# Exploring mutations in an antibody against a PhoU domain protein

The target is a PhoU domain-containing protein from a Synergistaceae bacterium. Its binding site is a largely helical surface, with the N-terminal tail at one edge. The binder is an antibody Fv, made of heavy (HC) and light (LC) variable domains. All structures and outcomes here are computed, not measured in an assay.

Target sequence: MNGVGDIERIGDHAQNLIELYDYKRENGVVFSPLARGEFEDMFRTVERAVCLSLESFAEEDPAKAHEVIDVLEEEIDSKEQSMRKSHIERLNHGECNPQSGVIFIDILSNMERIGDHAHNFAFIALDIAKLHA

Starting Fv: VH: EVQLQQSGAELARPGASVKLSCKASGYNFDLQQMQWVKQRPGQGLEWIGAINPVLDIRRYIQNFKGKATLTADKSSSTAYMQLSSLASEDSAVYYCARIDLSAKRYVMDYWGQGTSVTVSS VL: DIVMTQSPASLSMAIGEKVTIRCITSTDIANDINWYQQKPGEPPKLLISEARYLEPGVPSRFSSSGYGTDFVFTIENMLSEDVADYYCLQDFSEDKTFGGGTKLEIK

In silico complex, binder last:
Amino acid sequence: MNGVGDIERIGDHAQNLIELYDYKRENGVVFSPLARGEFEDMFRTVERAVCLSLESFAEEDPAKAHEVIDVLEEEIDSKEQSMRKSHIERLNHGECNPQSGVIFIDILSNMERIGDHAHNFAFIALDIAKLHA
Amino acid sequence: EVQLQQSGAELARPGASVKLSCKASGYNFDLQQMQWVKQRPGQGLEWIGAINPVLDIRRYIQNFKGKATLTADKSSSTAYMQLSSLASEDSAVYYCARIDLSAKRYVMDYWGQGTSVTVSS
Amino acid sequence: DIVMTQSPASLSMAIGEKVTIRCITSTDIANDINWYQQKPGEPPKLLISEARYLEPGVPSRFSSSGYGTDFVFTIENMLSEDVADYYCLQDFSEDKTFGGGTKLEIK
């Protein structure tokens, strides 16, 4: 077990995010200030999870791994769940443009997947730290 | 209750084209991504590609680029696959399957009953 | 394309025995593997997602484990209704690929 798959998946999802934001820009899709704020907050949390997972591996630091596993993953899941639920309800009630809604969900899904892979990688870092202790 | 109803069996000559349909019901079509899978008689499953009907984005595995064309009609909640330049190796059962975009895990959870395509000389 | 090497190609088991099916991948796919059951004349049915989660209504005698490149699917206490073809599927990449399948029969 070496975590290469998790690193590749993070990169793939980051590339998907770039393409989705390019698509959004090219097609004039604009998120509300509320949605933009939610995504900015989500990006910050996901970025922190990725950075801490990598640092925990490089430094063999169990505390950083545990922060990703025990704190940040739960935060990411909670944010994703809340944002997804409210957005699906708006789509089902015809309260937002379907194109904007599907792009929103796809961006959210990619960010959550990055968080999942950071979480998996943090477990690998924790296992390695235990082996060398 | 999610249902995917596929069109009836097709008999075609070599070189012809056929257009298969997959009608979705019981769920919001805008929240589905449609997948297509081939199975030749007595053989395994082969993923062909997918369409996102709202974004009009399509993906094909290399072997089916130029062979399969995926489209969708949101007003009728129907996805289509056209197979062109039919040959004997295209004789198979073709399945549609959906991925629920509102779900936490993106998996092919509901499948159509399949459409048999037979290419005969 | 990610190659999925599924083994064995066929398997004959007595009722009550443990069934083990393996899927080896050409690259690390983390836990992005799903398991399908297909009975004659029927479409595939999803049993297990992400290497471990049973789909609703799937009996607990079915399980899966694995990570990276080596995955195992297990049926504890085989029943006659478990006679079917079984497939692994990777959805790690956008280009999904199936294993070659395992035909499960009663001995």

Numbering runs sequentially along each chain, and residues without an HC or LC label belong to the target. Initially, the HC covers a hydrophobic patch around I88, L91, P98 and V102, while the LC faces the basic residues R9 and R113. Each round mutates the template, meaning the best design so far, and is compared with it.

## Round 1: HC D30N/L55Y/L101F

The triple mutant ranks far worse. In the template, HC L55 in CDR-H2 nestles among Y23, Q99, V102 and I103, and its backbone hydrogen-bonds to Y23. HC L101 makes a backbone hydrogen bond to R84, while HC D30 only grazes the target. The new aromatic rings may be too bulky, but the variant has no reliable pose in which to check.

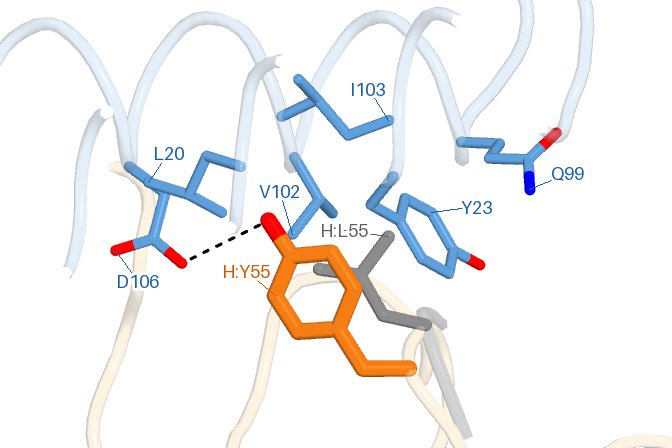
HC L55Y near target Y23, Q99, V102 and I103, with the old side chain gray, the new one orange and target residues blue. The close-ups each come from a single predicted structure, whose polar contacts are dashed; the text goes by what most predictions agree on, which may be fewer bonds.

## Round 2: LC N31T

Computed binding drops sharply with this substitution. LC N31, in CDR-L1, makes only glancing contact with N120, and the mutant cannot be placed with confidence. Threonine's branching might disturb the loop, but the contacts do not explain so large an effect.

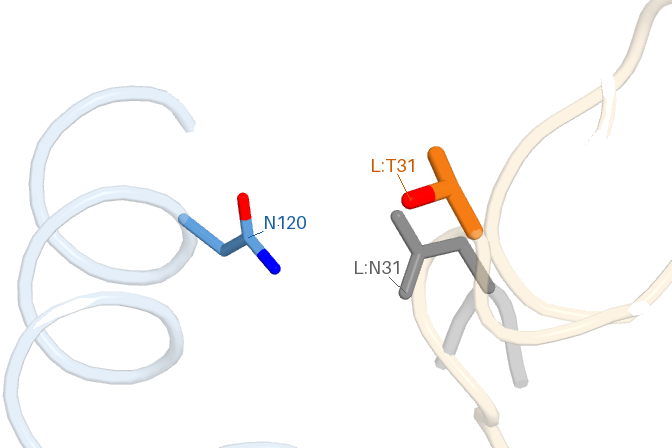
LC N31T beside target N120.

## Round 3: HC D30S/L55I and LC F92L

This combination comes out behind in the prediction, with an uncertain pose. Isoleucine moves the branch point of HC L55 closer to the backbone, and leucine removes the CDR-L3 ring that lies against G5 and R9. Both stay hydrophobic, so shape may matter, though no single mutation can be blamed.

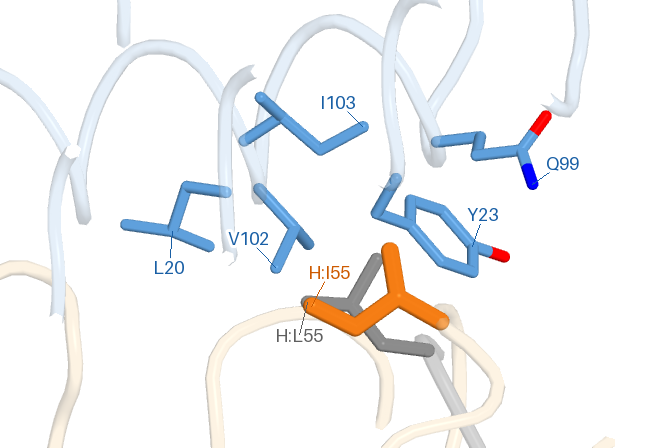
HC L55I with target L20, Y23, Q99, V102 and I103.

## Round 4: HC S102K

The lysine variant ranks worse. HC S102, in CDR-H3, rests against I88. The mutant has no dependable pose, but a long, positive side chain plausibly fits poorly between that hydrophobic residue and the positive R84.

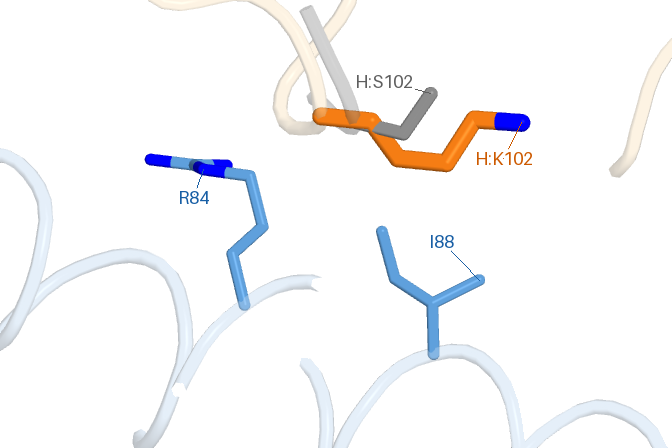
HC S102K near target R84 and I88.

## Round 5: HC V54P/L101G and LC D28N

Together these are predicted to destabilize the complex severely. In the template, HC V54 touches P98, Q99 and V102, and LC D28 hydrogen-bonds to the backbone of G5. Proline restricts a loop, glycine loosens one, and asparagine removes a charge. Without a trustworthy pose, the cause stays open.

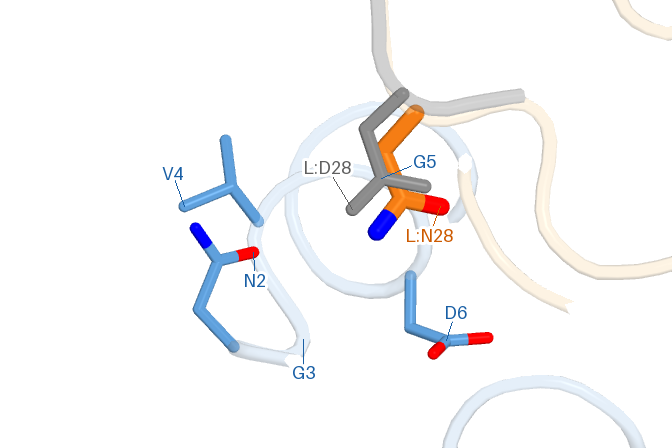
LC D28N, laid onto the template's pose, beside target N2 through D6.

## Round 6: HC K104R and LC A30S/D32F

The prediction puts this variant far behind and settles on no clear pose. In the template, HC K104 forms a salt bridge with D77, LC A30 skims D6 and H117, and LC D32 pairs with both R9 and R113. Phenylalanine cannot make those two salt bridges, so it is a likely, though unconfirmed, culprit.

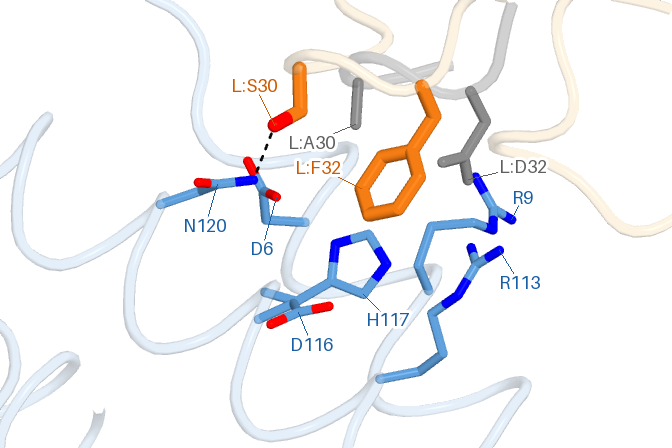
LC D32F and A30S with target D6, R9, R113, H117 and N120.

## Round 7: LC D32E

Computed binding rises sharply with this substitution. Glutamate keeps both salt bridges, to R9 and R113, and also lies against H117 and hydrogen-bonds to it. Its extra methylene apparently lets the same charge reach a third partner. This variant becomes the template.

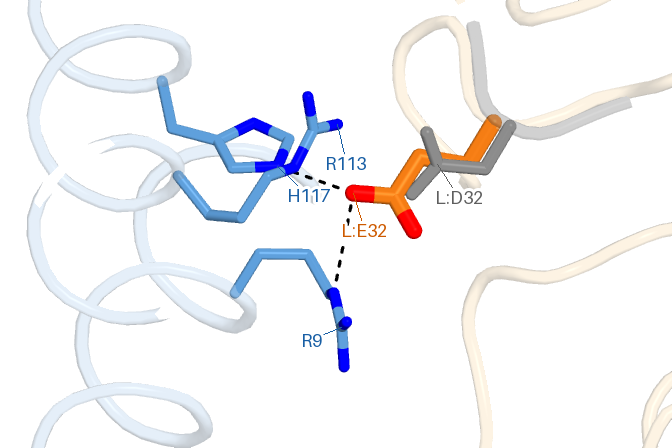
LC D32E with target R9, R113 and H117.

## Round 8: HC D30N/A103S/V107A

These mutations rank worse than the new template. HC N30 sits more loosely against P98 than the aspartate, and HC S103 loses the alanine's backbone hydrogen bond to R84. HC 107 has no steady target contact in either form, but neighboring HC Y106 loses its packing with S109. A small shift in CDR-H3 could account for part of the decline.

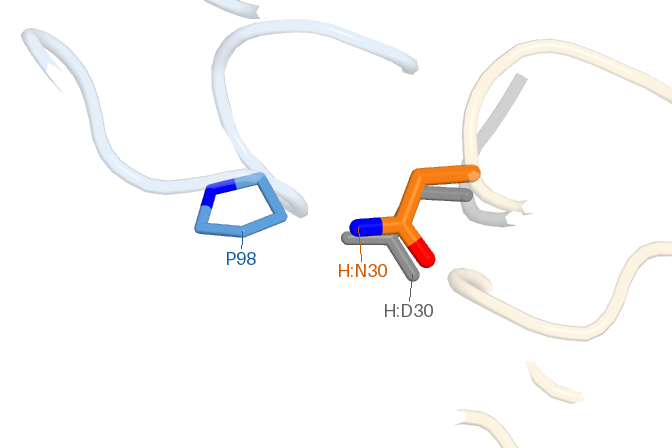
HC D30N beside target P98.

## Round 9: HC V54I/Y106Q and LC D91E

The set is predicted to be tolerated, ranking about level with the template, which stays. HC I54 covers the same P98, Q99 and V102 as valine. HC Q106 keeps a hydrogen bond to S109 without the ring's packing, and LC 91 remains marginal to R9. Framework residue LC Y67 loses its packing with N120, but the main interactions survive.

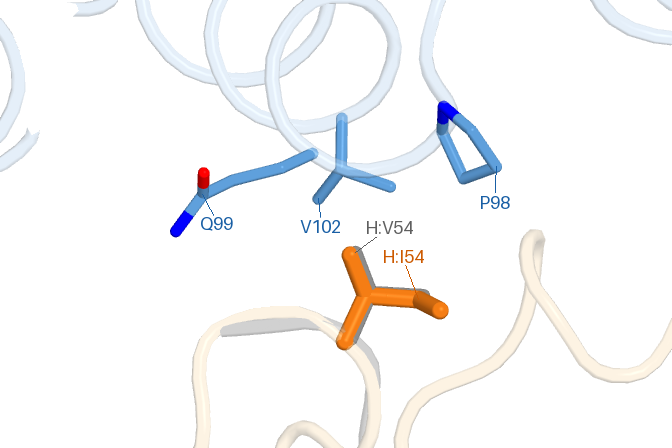
HC V54I against target P98, Q99 and V102.

## Round 10: HC K104V and LC N31H/F92P

Computed binding goes down for this trio. Valine gives up the salt bridges HC K104 makes with D77 and E112, and LC H31 remains peripheral. LC P92 still touches R9, but loses G5, E8 and the backbone hydrogen bond to R9. LC E32 also loses its bridge to R9. New contacts from LC D28 and LC Y67 evidently do not make up for the missing charge pairs.

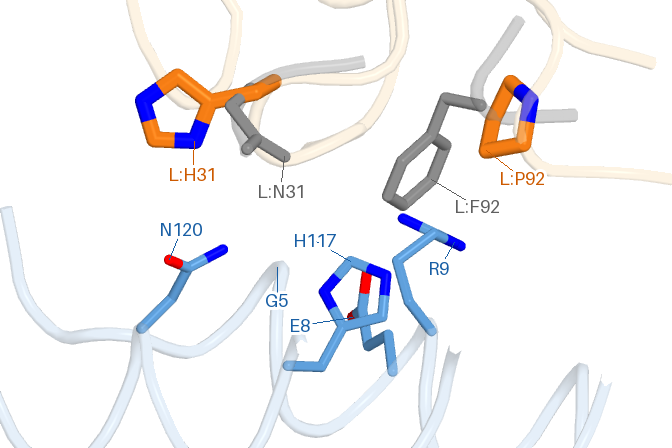
LC F92P and N31H with target G5, E8, R9, H117 and N120.

## Round 11: HC Y106R and LC I33L/E94D

This variant comes out ahead in the prediction. HC R106 trades the tyrosine's contacts with S109 for a salt bridge to D106, while HC L101 loses its backbone hydrogen bond to R84. Neither LC position steadily touches the target, before or after. The new charge pair is the most visible explanation, although the LC mutations could act indirectly. All three are carried into the template.

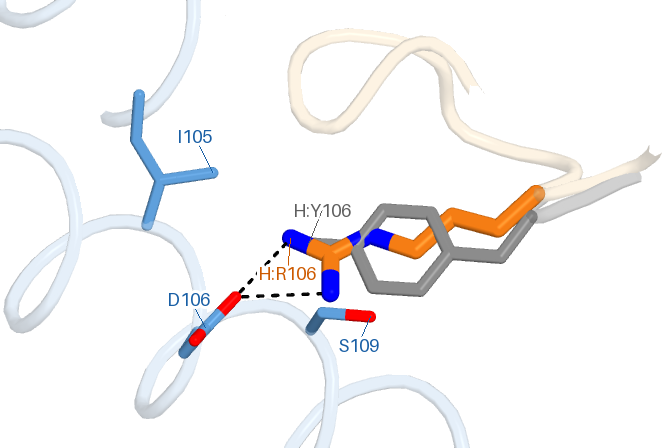
HC Y106R with target I105, D106 and S109.

## Round 12: HC N28V/D30I and LC N31V

These hydrophobic replacements are predicted to be highly damaging. In CDR-H1, HC V28 cannot make the asparagine's hydrogen bond to N92, though HC I30 gains packing with P98. LC V31 only brushes N120. Elsewhere, HC L55 loses its hydrogen bond to Y23, HC I57 leaves Y23, and LC E32 loses its packing with H117, suggesting a disturbance across both chains.

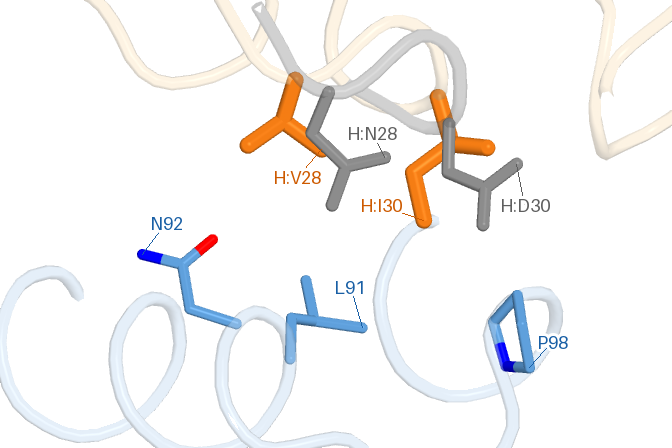
HC D30I and N28V near target L91, N92 and P98.

## Round 13: HC S102L/K104H and LC F92Q

The resulting design ranks far worse. HC L102 extends its contacts from I88 to L91 and I105, but HC N28 loses N92, HC L31 loses L91 and HC I57 loses Y23. HC H104 swaps the D77 salt bridge for a hydrogen bond to E80. LC Q92 hydrogen-bonds to D12 but gives up G5, E8 and the backbone bond to R9. The added contacts seem a poor exchange for the established ones.

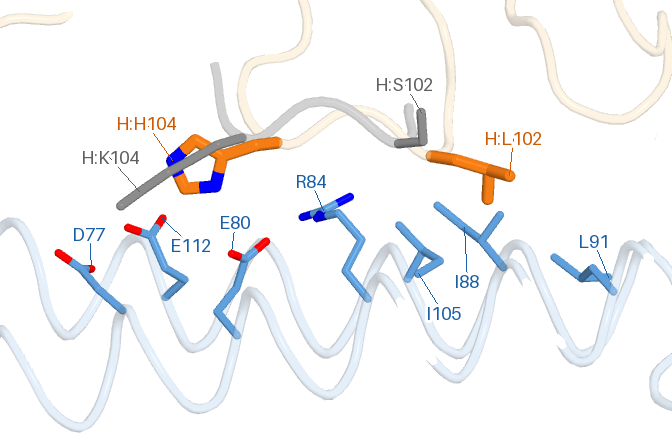
HC S102L and K104H with target D77, E80, R84, I88, L91, I105 and E112.

## Round 14: LC E32D

Returning to aspartate is predicted to destabilize the complex greatly. Both arginine salt bridges remain, but the H117 contacts disappear. HC I57 also leaves Y23, and HC R106 moves close to the like-charged R84. Mirroring round 7, this suggests that reach matters here as well as charge.

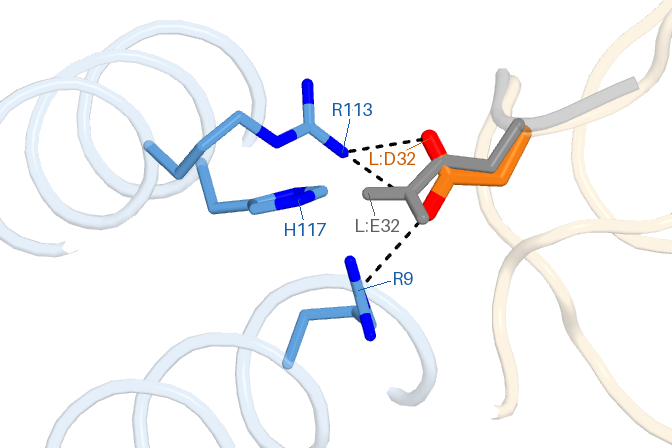
LC E32D with target R9, R113 and H117.

## Round 15: HC L31Q and LC D28S/F92S

With these polar residues, the design falls behind in the prediction. HC Q31 keeps L91 and adds a hydrogen bond to H87, but HC N28 loses N92. LC S28 exchanges its hold on G5 for a backbone bond to R9, and LC S92 makes no steady contact. LC E32 again loses its bridge to R9, as in round 10, hinting that the LC F92 ring helps position that arginine.

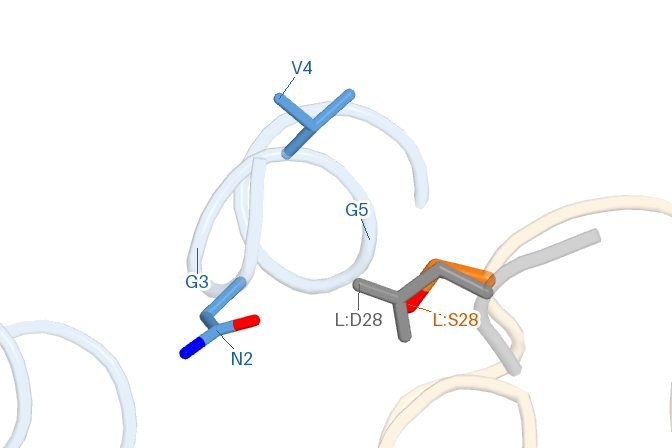
LC D28S beside target N2, G3, V4 and G5.

## Round 16: HC D30I/N52Q/S102L

Computed binding falls steeply for this combination. HC I30 meets P98, HC L102 adds I105, and HC Q52 stays as loosely placed near V102 and D106 as the asparagine. The contacts with N92, L91 and Y23 lost in round 13 vanish again. Leucine at HC 102, common to both rounds, may push the neighboring loops away, though it is never tested alone.

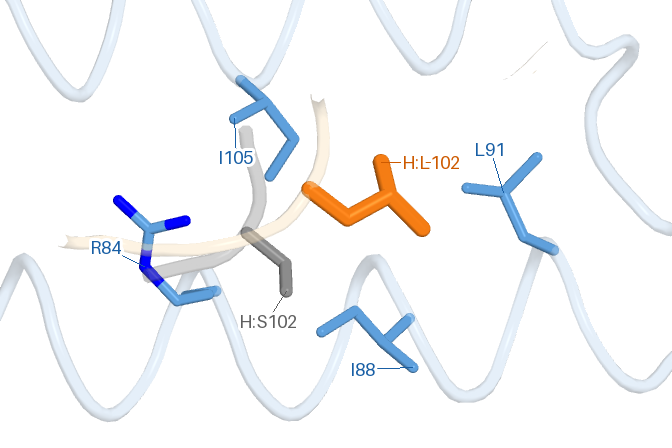
HC S102L with target R84, I88, L91 and I105.

## The final design

The best design is the round 11 template, carrying HC Y106R and LC D32E/I33L/E94D. It ranks far better than the start, and its predicted interface is moderately confident.

Final Fv: VH: EVQLQQSGAELARPGASVKLSCKASGYNFDLQQMQWVKQRPGQGLEWIGAINPVLDIRRYIQNFKGKATLTADKSSSTAYMQLSSLASEDSAVYYCARIDLSAKRRVMDYWGQGTSVTVSS VL: DIVMTQSPASLSMAIGEKVTIRCITSTDIANELNWYQQKPGEPPKLLISEARYLEPGVPSRFSSSGYGTDFVFTIENMLSEDVADYYCLQDFSDDKTFGGGTKLEIK

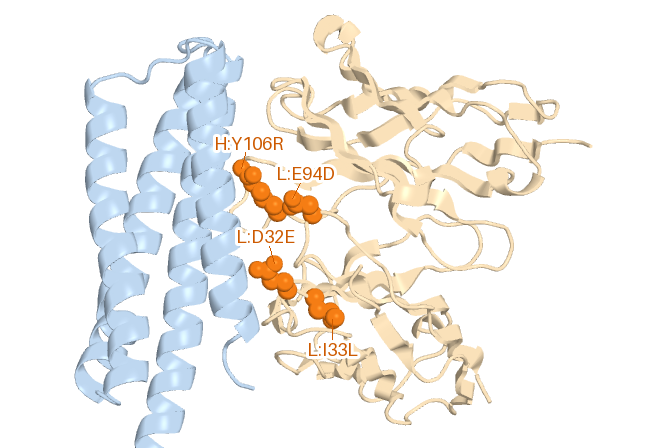
The final complex, with the target pale blue, the binder pale orange and side chains that differ from the start as orange spheres.

## What this target wants from a binder

The predictions favor complementary charges with enough reach. The clearest case is glutamate at LC 32, which engages R9, R113 and H117, alongside LC E50 pairing with R113. On the acidic side, the best design places HC K104 against D77 and HC R106 against D106, though neither is tested in isolation.

Around these pairs, the favored design has aliphatic residues at HC 31, 54, 55 and 57 against L91, the P98 to I103 stretch and Y23, with a small serine at HC 102 beside I88. LC F92 covers G5, E8 and R9, while HC N28, LC D28 and LC Y67 supply hydrogen bonds at the edges.

The predictions disfavor shortening LC E32, lysine at HC 102 and threonine at LC 31. Combinations that put leucine at HC 102, replace LC F92 or remove the charge at HC 104 also fare badly, as do those that add hydrophobic contact at the expense of existing polar bonds.